A phenylalanine on a loop, flanked by acidic side chains and a hydrophobic stretch of the C-terminal helix, distinguished the site examined here. The target was a TlpA family protein disulfide reductase from Hyphomicrobiales, and the binder was a 65-residue minibinder that met it mainly through the third of its helices.

Target sequence: MTSSLNLDSPAPSIKVQNWLRGDPLSNFQLGKIYIVEFFSTTCGYCEPELSDLAKLHKKFIDTGVEFIGIAAREEAATADDARAQVDASITKSLPNTNMRIGLDHSGEMDEDWLIDSLSFHVPKTFVVDRDGRIAFIGDLVMLEDVLPKVIDGSWRASAEAKNAEEERIAEGETYAAQIVS

Starting binder sequence: MTAKEEVEKFVKENKGQKALHPIAVLEIVKKHGINPSPKEERQITFNARVAGAYYRLQYAREAEQ

Computed backbone of the complex, before any changes:
């Protein structure tokens, strides 16, 4: 594939070999909505984000929406060390969670999701809609407003969704242009 | 040719590829006798990935015209 990942793109597969919490997942089930939250233990503001994610997970528990945390950009040299670091962080920030949490040690999730969408920084929130396509890429703070609209089917065709996507792409392109100059 | 010049040449020659080869960029840096720390390696490869995504977007836009 040579296309960027954006609104309405098919979601990339889940390429995680190390699941710390919850049952492993490799493919999105049609008919289900998924929240995929990227975080890193090297990100100074990802810890409050994980707490907010847990609150949202609990708030939407009866909707059938599934939540997945992906630890990306871990700096440990081995998968075992990265797993231990992420496990300690999850235990502190998300006690007793039953949410799926996986480790992106290979960097494939980083490349296919973050880099390919021009969303170069963690934390970052993706919503995968019932048809396996991306409904939203953005900040977790917006999810409380966005997720009900994805659930009722009104989000992806809305002007608000189109405007948010255009703004997101412009921001990522501006950042990338600075890197290449 | 400096390491910077060789990296820039490699990046320009590989526009449109899904992944700009960050390992190849790092190998160019090391070939020139530069021994980056693990943190510097991560920054170099991150910047290479960002550049790749930028050029893939530009390539996709040109193909649509």
């Amino acid at each position: 594939m040579t296309s960027s990942l954006n609104l309405d793109s098919p979601a990339p597969s889940i390429k995680v070999q190390n699941w710390l919490r919850g049952d492993p997942l490799s493919n999105f089930q049609l008919g289900k909505i998924y929240i995929v939250e990227f975080f890193s233990t090297t990100c100074g503001y990802c810890e409050p984000e994980l707490s907010d994610l847990a609150k949202l997970h609990k708030k939407f528990i009866d909707t059938g929406v599934e939540f997945i945390g992906i630890a990306a950009r871990e700096e440990a040299a081995t998968a075992d060390d990265a797993r231990a670091q992420v496990d300690a962080s999850i235990t502190k920030s998300l006690p007793n969670t039953n949410m799926r949490i996986g480790l992106d040690h290979s960097g494939e999730m980083d490349e296919d999701w973050l880099i390919d969408s021009l969303s170069f920084h963690v934390p970052k929130t993706f919503v995968v809609d019932r048809d396996g396509r991306i409904a939203f890429i953005g900040d977790l703070v917006m999810l409380e407003d966005v997720l009900p609209k994805v659930i009722d089917g009104s989000w992806r065709a809305s002007a608000e969704a189109k405007n948010a996507e255009e703004e997101r792409i412009a921001e990522g392109e501006t950042y990338a242009a600075q890197i290449v100059s | 040719m400096t390491a910077k010049e060789e990296v820039e040449k490699f990046v320009k020659e590989n526009k449109g590829q899904k992944a700009l080869h960050p390992i190849a960029v790092l190998e160019i840096v090391k070939k020139h006798g530069i021994n980056p720390s693990p943190k510097e390696e991560r920054q170099i490869t991150f910047n290479a990935r960002v550049a790749g995504a930028y050029y893939r977007l530009q390539y996709a836009r040109e193909a649509e015209q």

All structures and effects described below were predicted by a structural model and, although plausible, were not verified by experiment. Each step mutated the best binder available at that point, termed the working design, and was compared against it.

## Step 1: R49E

Given R49E, the variant was expected to bind less well than the working design. Arg49, on binder helix 3, had formed salt bridges with the target's Asp110 and Glu111 while resting against Ile115. Glutamate still reached Ile115, but gave up the bridges and brought a negative charge close to Asp110, which probably repelled it. Arginine was retained.

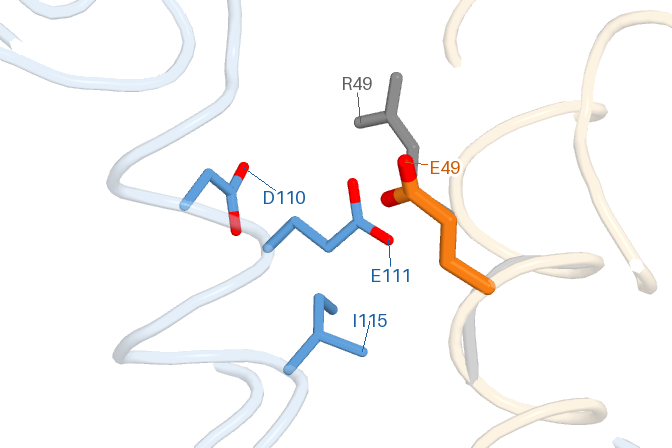
R49E, with the old side chain in gray, the new one in orange, and target residues Asp110, Glu111 and Ile115 in blue. These views use one predicted model apiece and draw its polar contacts as dashes; the discussion ignores those that don't recur across predictions.

## Step 2: Y55F

Computationally, the binder carrying Y55F bound comparably to the working design. Either ring at this helix 3 position lay against the target's Val180, suggesting that the tyrosine hydroxyl added little. The mutation was not adopted.

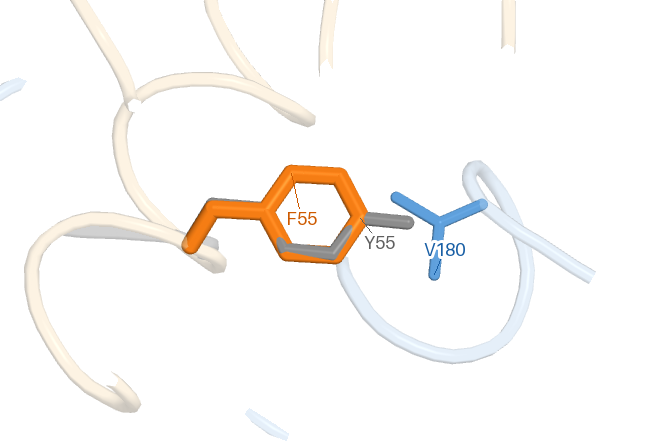
Y55F beside target residue Val180.

## Step 3: R61L

Judged against the working design, the R61L variant's predicted hold on the target was far looser. Arg61, late in binder helix 3, had formed a salt bridge with the target's Glu173, whereas leucine found no lasting partner. The binder's Tyr54 and Gln58 also lost touch with Glu173, so the charge pair may have secured this whole end of the helix. Arg61 stayed.

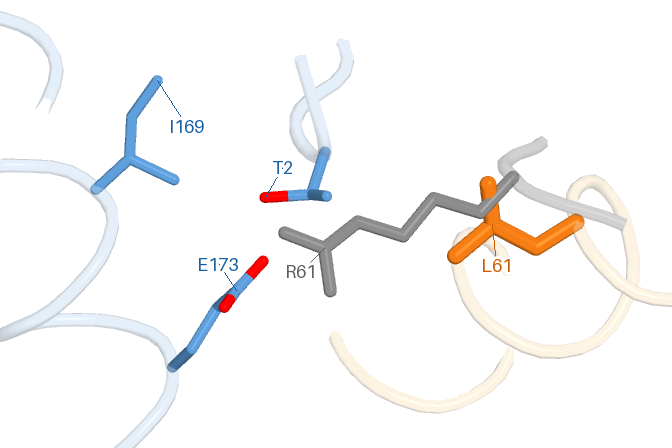
R61L with target residues Thr2, Ile169 and Glu173.

## Step 4: K30R

The K30R variant's computed affinity for the target increased. Neither lysine nor arginine at this helix 2 position engaged the target consistently. Elsewhere, the binder's Lys4 gained a hydrogen bond to the target backbone at Ser181, and its Glu8 and Phe46 settled against the target's Val180 and Ile115, respectively. A shift in the binder's helices could account for this, although the contacts offered no direct explanation. K30R was carried forward.

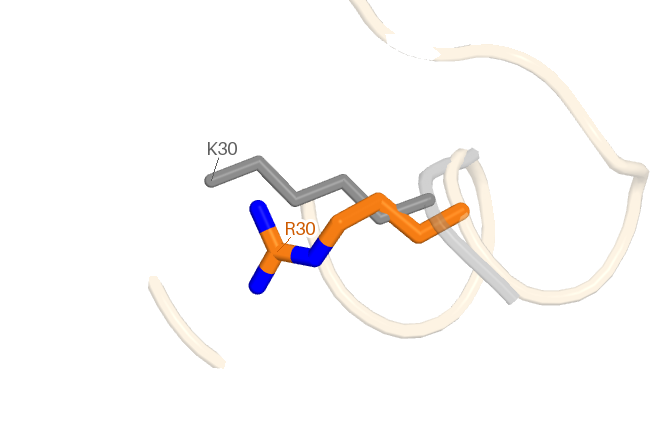
K30R, with no target residue near enough to be drawn.

## Step 5: E8L

E8L was evaluated for its effect on binding, and the prediction was favorable. Like the glutamate it replaced on helix 1, leucine leaned on the target's Val180, and the binder's Lys4 gained a hydrogen bond to the backbone of target Ile179. A nonpolar side chain plausibly suited the valine better than a carboxylate, which is costly to withdraw from water. E8L joined the working design.

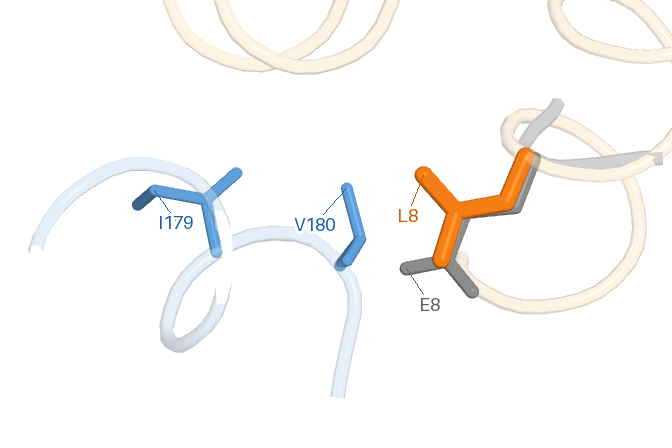
E8L beside target residues Ile179 and Val180.

## Step 6: E64N

Next came E64N, which left predicted binding essentially unchanged. Glu64, near the binder's C-terminus, had no persistent contact with the target, and asparagine only grazed the target's Met1. The position seemed too peripheral for its charge to matter, and glutamate was kept.

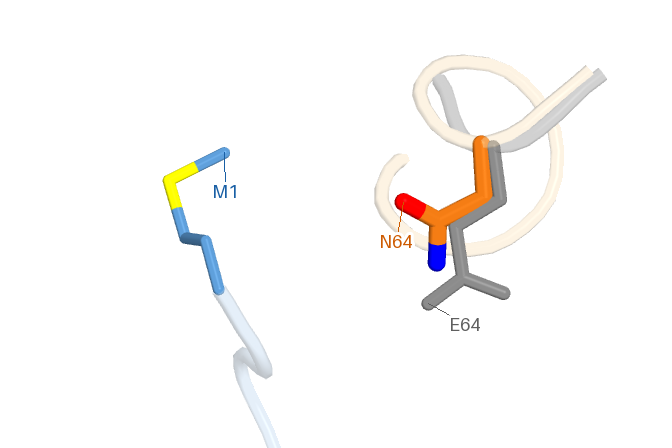
E64N near target residue Met1.

## Step 7: Y54L

With Y54L, the variant was expected to match the working design in binding. Tyr54 on binder helix 3 had spread across the target's Glu173, Ala176, Ala177 and Val180. Leucine covered only Ala176 and Val180, and the binder's Tyr55 and Gln58 lost their respective contacts with Val180 and Glu173. Hydrophobic cover of the smaller patch apparently sufficed, but brought no advantage, so tyrosine remained.

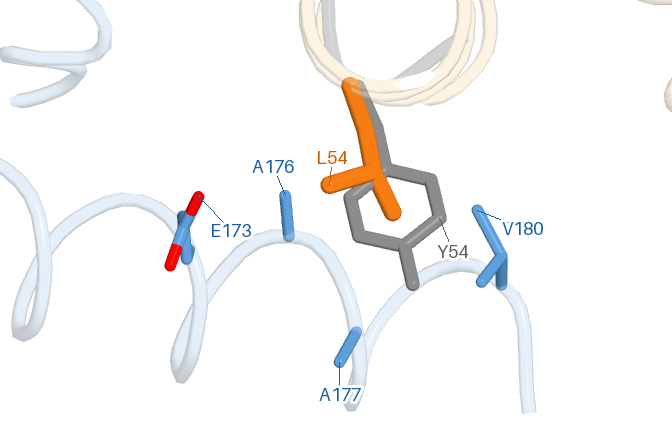
Y54L with target residues Glu173, Ala176, Ala177 and Val180.

## Step 8: L57M

In the model, the L57M binder bound about as well as the working design. Methionine preserved this helix 3 position's packing against the target's Glu173 and extended to Thr2. However, hydrogen bonds from binder Lys4 to target Ile179 and from binder Gln58 to target Glu173 disappeared. Gains and losses may have cancelled, and the mutation was set aside.

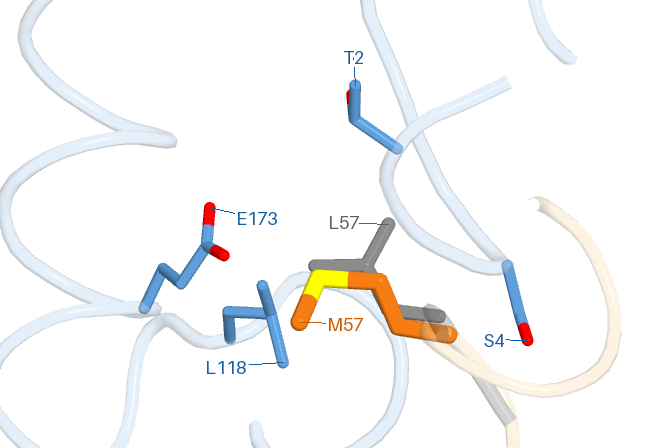
L57M among target residues Thr2, Ser4, Leu118 and Glu173.

## Step 9: G16H, V25A and Y59E

Relative to the working design, the variant combining G16H, V25A and Y59E had a firmer predicted hold. Binder positions 16, in a loop, and 25, in helix 2, made no sustained target contact before or after, while Y59E in helix 3 removed packing against the target's Met1.

Elsewhere, binder Phe46 gained contact with target Tyr175, and binder Arg49 lost both its salt bridge to target Asp110 and an unfavorable proximity to target Arg73. Better aromatic packing and reduced repulsion may have helped, but no single mutation could be credited. All three were carried forward.

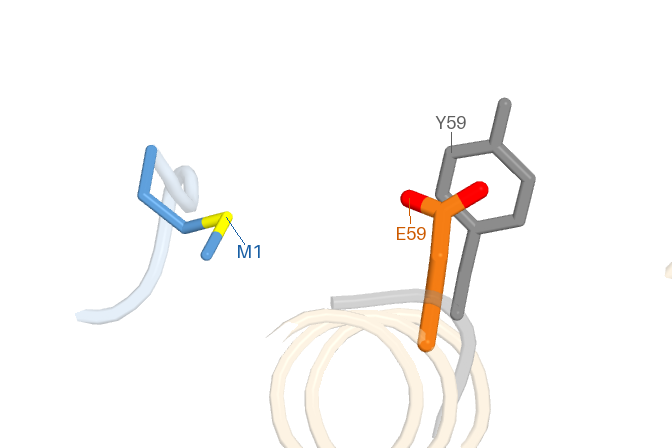
Y59E beside target residue Met1.

## Step 10: F46M, A53F and R56A

With F46M, A53F and R56A together on helix 3, computed affinity fell sharply. Methionine at 46 retained the target's Arg73 and Ile115 but lost the rings of Phe120 and Tyr175. Phenylalanine at 53 also lost Phe120, keeping Ile115 and meeting Asp116 and Leu118 instead. Alanine at 56 abolished the salt bridges to the target's Glu111 and Asp116.

The binder's Arg49 also parted from Glu111, while its Lys18 exchanged target Asp112 for Glu111. Poorer packing around Phe120 and lost charge pairing were both plausible causes, and they could not be separated. None of these mutations was kept.

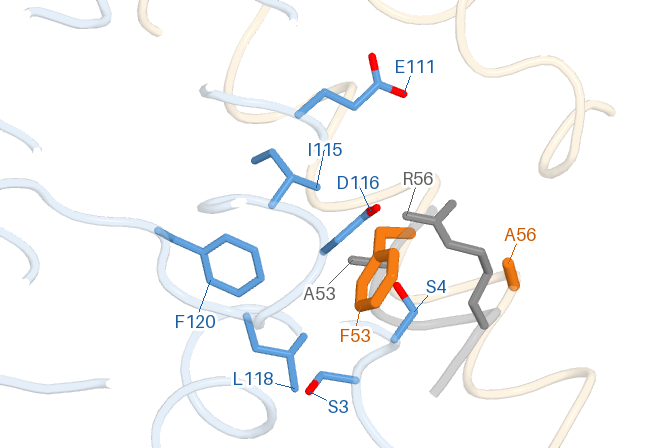
A53F and R56A with target residues including Glu111, Ile115, Asp116, Leu118 and Phe120.

## Step 11: K4R, L57Q and R61P

K4R, L57Q and R61P were evaluated jointly, and the predicted effect on binding was unfavorable. On helix 1, arginine reproduced the hydrogen bonds of Lys4 to the target backbone at Ile179 and Ser181. On helix 3, glutamine at 57 stayed against target Leu118 but traded Glu173 for a hydrogen bond to Ser4, and proline at 61 removed the Glu173 salt bridge.

The binder's Tyr54 and Gln58 again lost Glu173, and its Ala53 lost target Phe120. The resemblance to step 3, together with proline's tendency to disrupt helices, made R61P a likely contributor, though it was not tested alone. The working design stood.

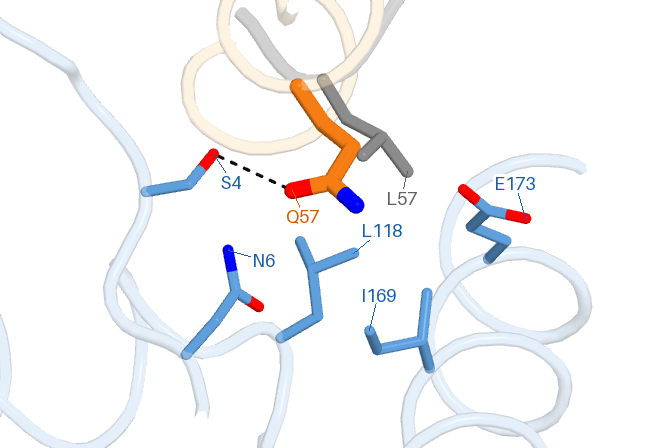
L57Q with target residues Ser4, Asn6, Leu118, Ile169 and Glu173.

## Step 12: H16Q

The next mutation, H16Q, made no appreciable difference to modelled binding. Histidine in this binder loop had no regular partner on the target, and glutamine merely brushed the target's Ser3. The gain in step 9 therefore seemed not to require histidine specifically, although His16 was retained.

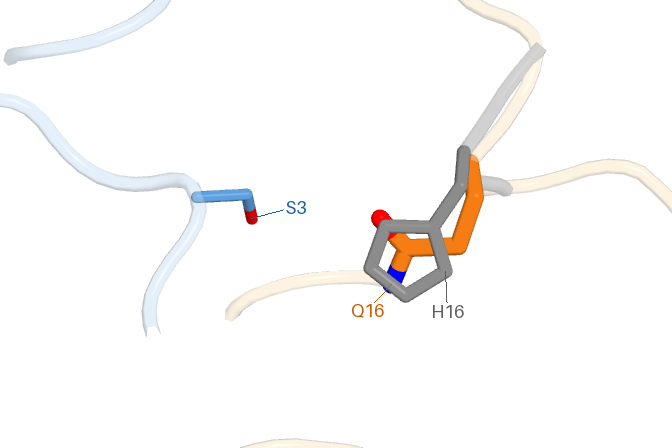
H16Q near target residue Ser3.

## Step 13: N47E

Given N47E, the variant was expected to equal the working design in binding. Both side chains reached from helix 3 to the target's Ile179. The added charge was tolerated, perhaps because the carboxylate could remain in water, but it formed no salt bridge with the target. Asparagine stayed.

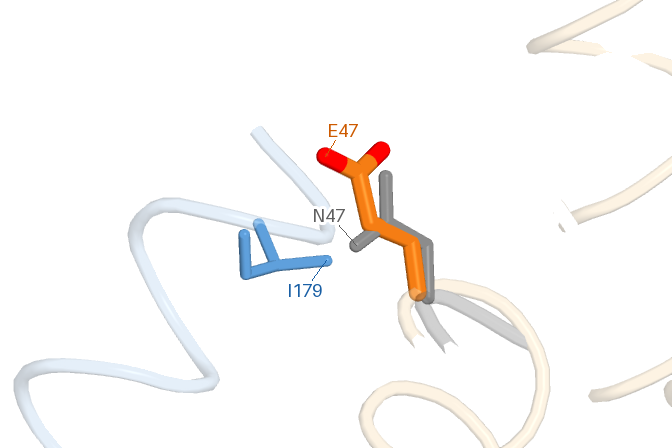
N47E beside target residue Ile179.

## Step 14: R49K

Computationally, the R49K binder bound on a par with the working design. Lysine on helix 3 still lay against the target's Ile115 but lost arginine's packing and salt bridge with Glu111, and binder Phe46 slipped away from Ile115. Read alongside step 1, this suggested that avoiding a negative charge beside the acidic patch mattered more than any particular bridge. R49K was not adopted.

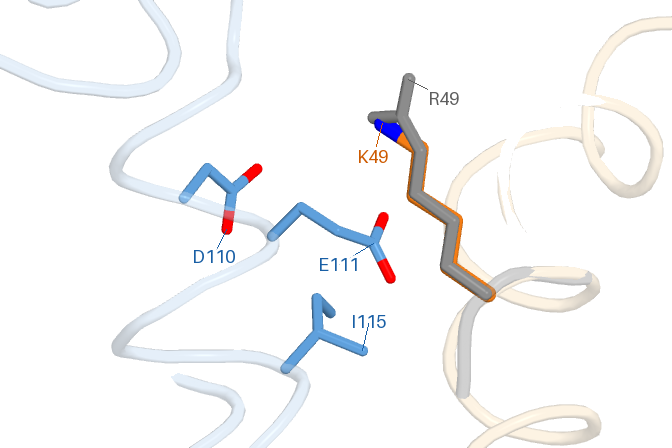
R49K with target residues Asp110, Glu111 and Ile115.

## Step 15: Y54R

Compared with the working design, the Y54R variant was predicted to hold the target much more loosely. Arginine on helix 3 still touched the target's Ala176, Ala177 and Val180, but not Glu173. Binder Lys4 gained packing against Val180 while losing its hydrogen bond to Ile179, and binder Phe46 and Val50 lost target Arg73 and Tyr175, respectively.

Because leucine had also given up Glu173 without penalty, the likelier cause was a charged group pressed onto a nonpolar surface, unsettling the surrounding contacts. Tyrosine was kept.

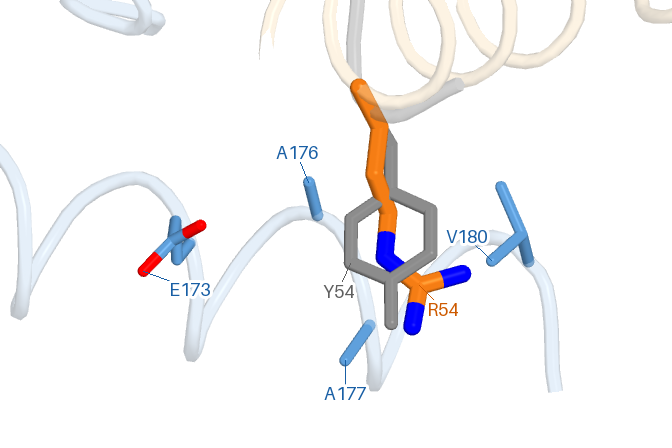
Y54R with target residues Glu173, Ala176, Ala177 and Val180.

## Step 16: Q58M

The Q58M variant's predicted affinity was maintained. Methionine on helix 3 replaced a hydrogen bond to the target's Glu173 with simple packing, and binder Tyr54 no longer reached that glutamate. The hydrogen bond thus appeared dispensable, consistent with steps 7 and 8. Gln58 remained in the working design.

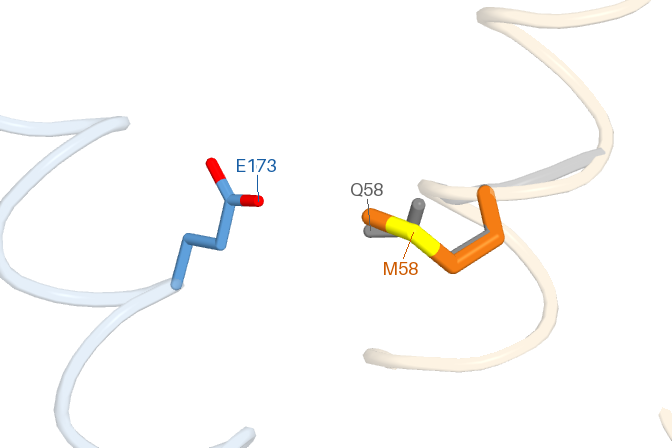
Q58M beside target residue Glu173.

## Step 17: N47D

N47D was assessed for its effect on binding, and the prediction was neutral. Aspartate preserved the contact between helix 3 and the target's Ile179. Binder Arg49 regained its salt bridge to target Asp110, while binder Ala53 lost target Ile115. As with glutamate, position 47 seemed indifferent to a negative charge, and the mutation was not retained.

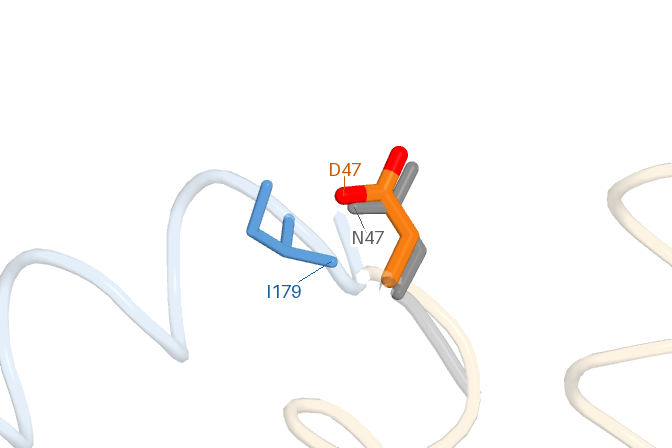
N47D beside target residue Ile179.

## Step 18: Y55F

Y55F was considered again, now in the updated working design, and it left predicted binding about the same. Here the helix 3 tyrosine only skimmed the target's Val180, whereas phenylalanine rested more fully against it. The closer contact may have added little because the binder's Leu8 and Tyr54 already covered that valine. Tyr55 was kept.

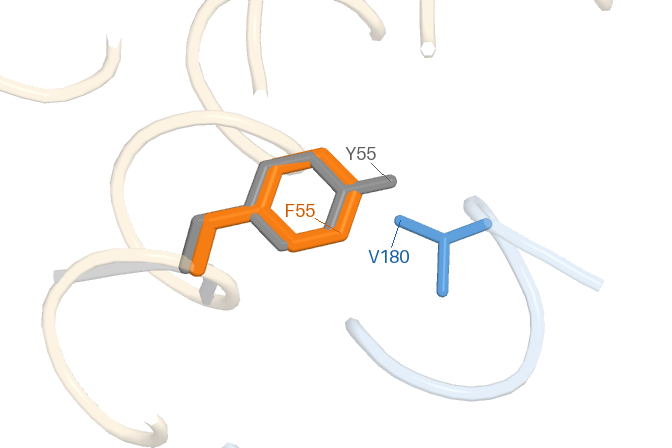
Y55F with target residue Val180.

## The final design and the preferences of the site

The best design overall was the one from step 9, carrying E8L, G16H, V25A, K30R and Y59E. It was predicted to bind far better than the starting design, and its interface was modelled with confidence.

Final binder sequence: MTAKEEVLKFVKENKHQKALHPIAALEIVRKHGINPSPKEERQITFNARVAGAYYRLQEAREAEQ

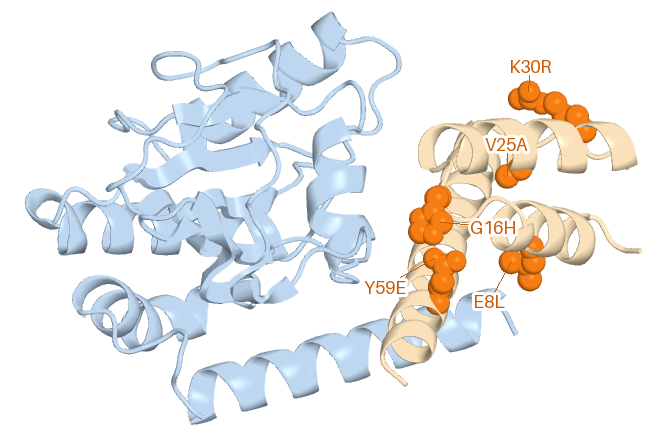
The final complex, with the target in pale blue, the binder in pale orange, and side chains that differ from the start as orange spheres.

The predictions favored a nonpolar center on binder helix 3. Phe46, Val50 and the small Ala53 gathered around the target's Phe120 and between them reached Ile115 and Tyr175, although their individual roles were not isolated. Toward the target's C-terminus, position 54 called for a hydrophobic side chain, with tyrosine and leucine serving alike. Leucine was preferred to glutamate at position 8 against Val180, and binder Lys4 donated hydrogen bonds to the nearby target backbone.

Around this center, the predictions favored positive charge facing the target's acids. The clearest case was binder Arg61 opposite Glu173. The binder's Lys18, Arg49 and Arg56 met the patch of Glu111, Asp112 and Asp116, with lysine also acceptable at 49, and its Arg42 paired with target Glu75. Binder positions 47, 55, 58 and 64 tolerated the substitutions tried, while Arg30 appeared to help from outside the interface.

The changes to avoid, according to the model, were an acid at position 49, arginine at 54, the loss of Arg61, and the combined replacement of Phe46, Ala53 and Arg56 by methionine, phenylalanine and alanine.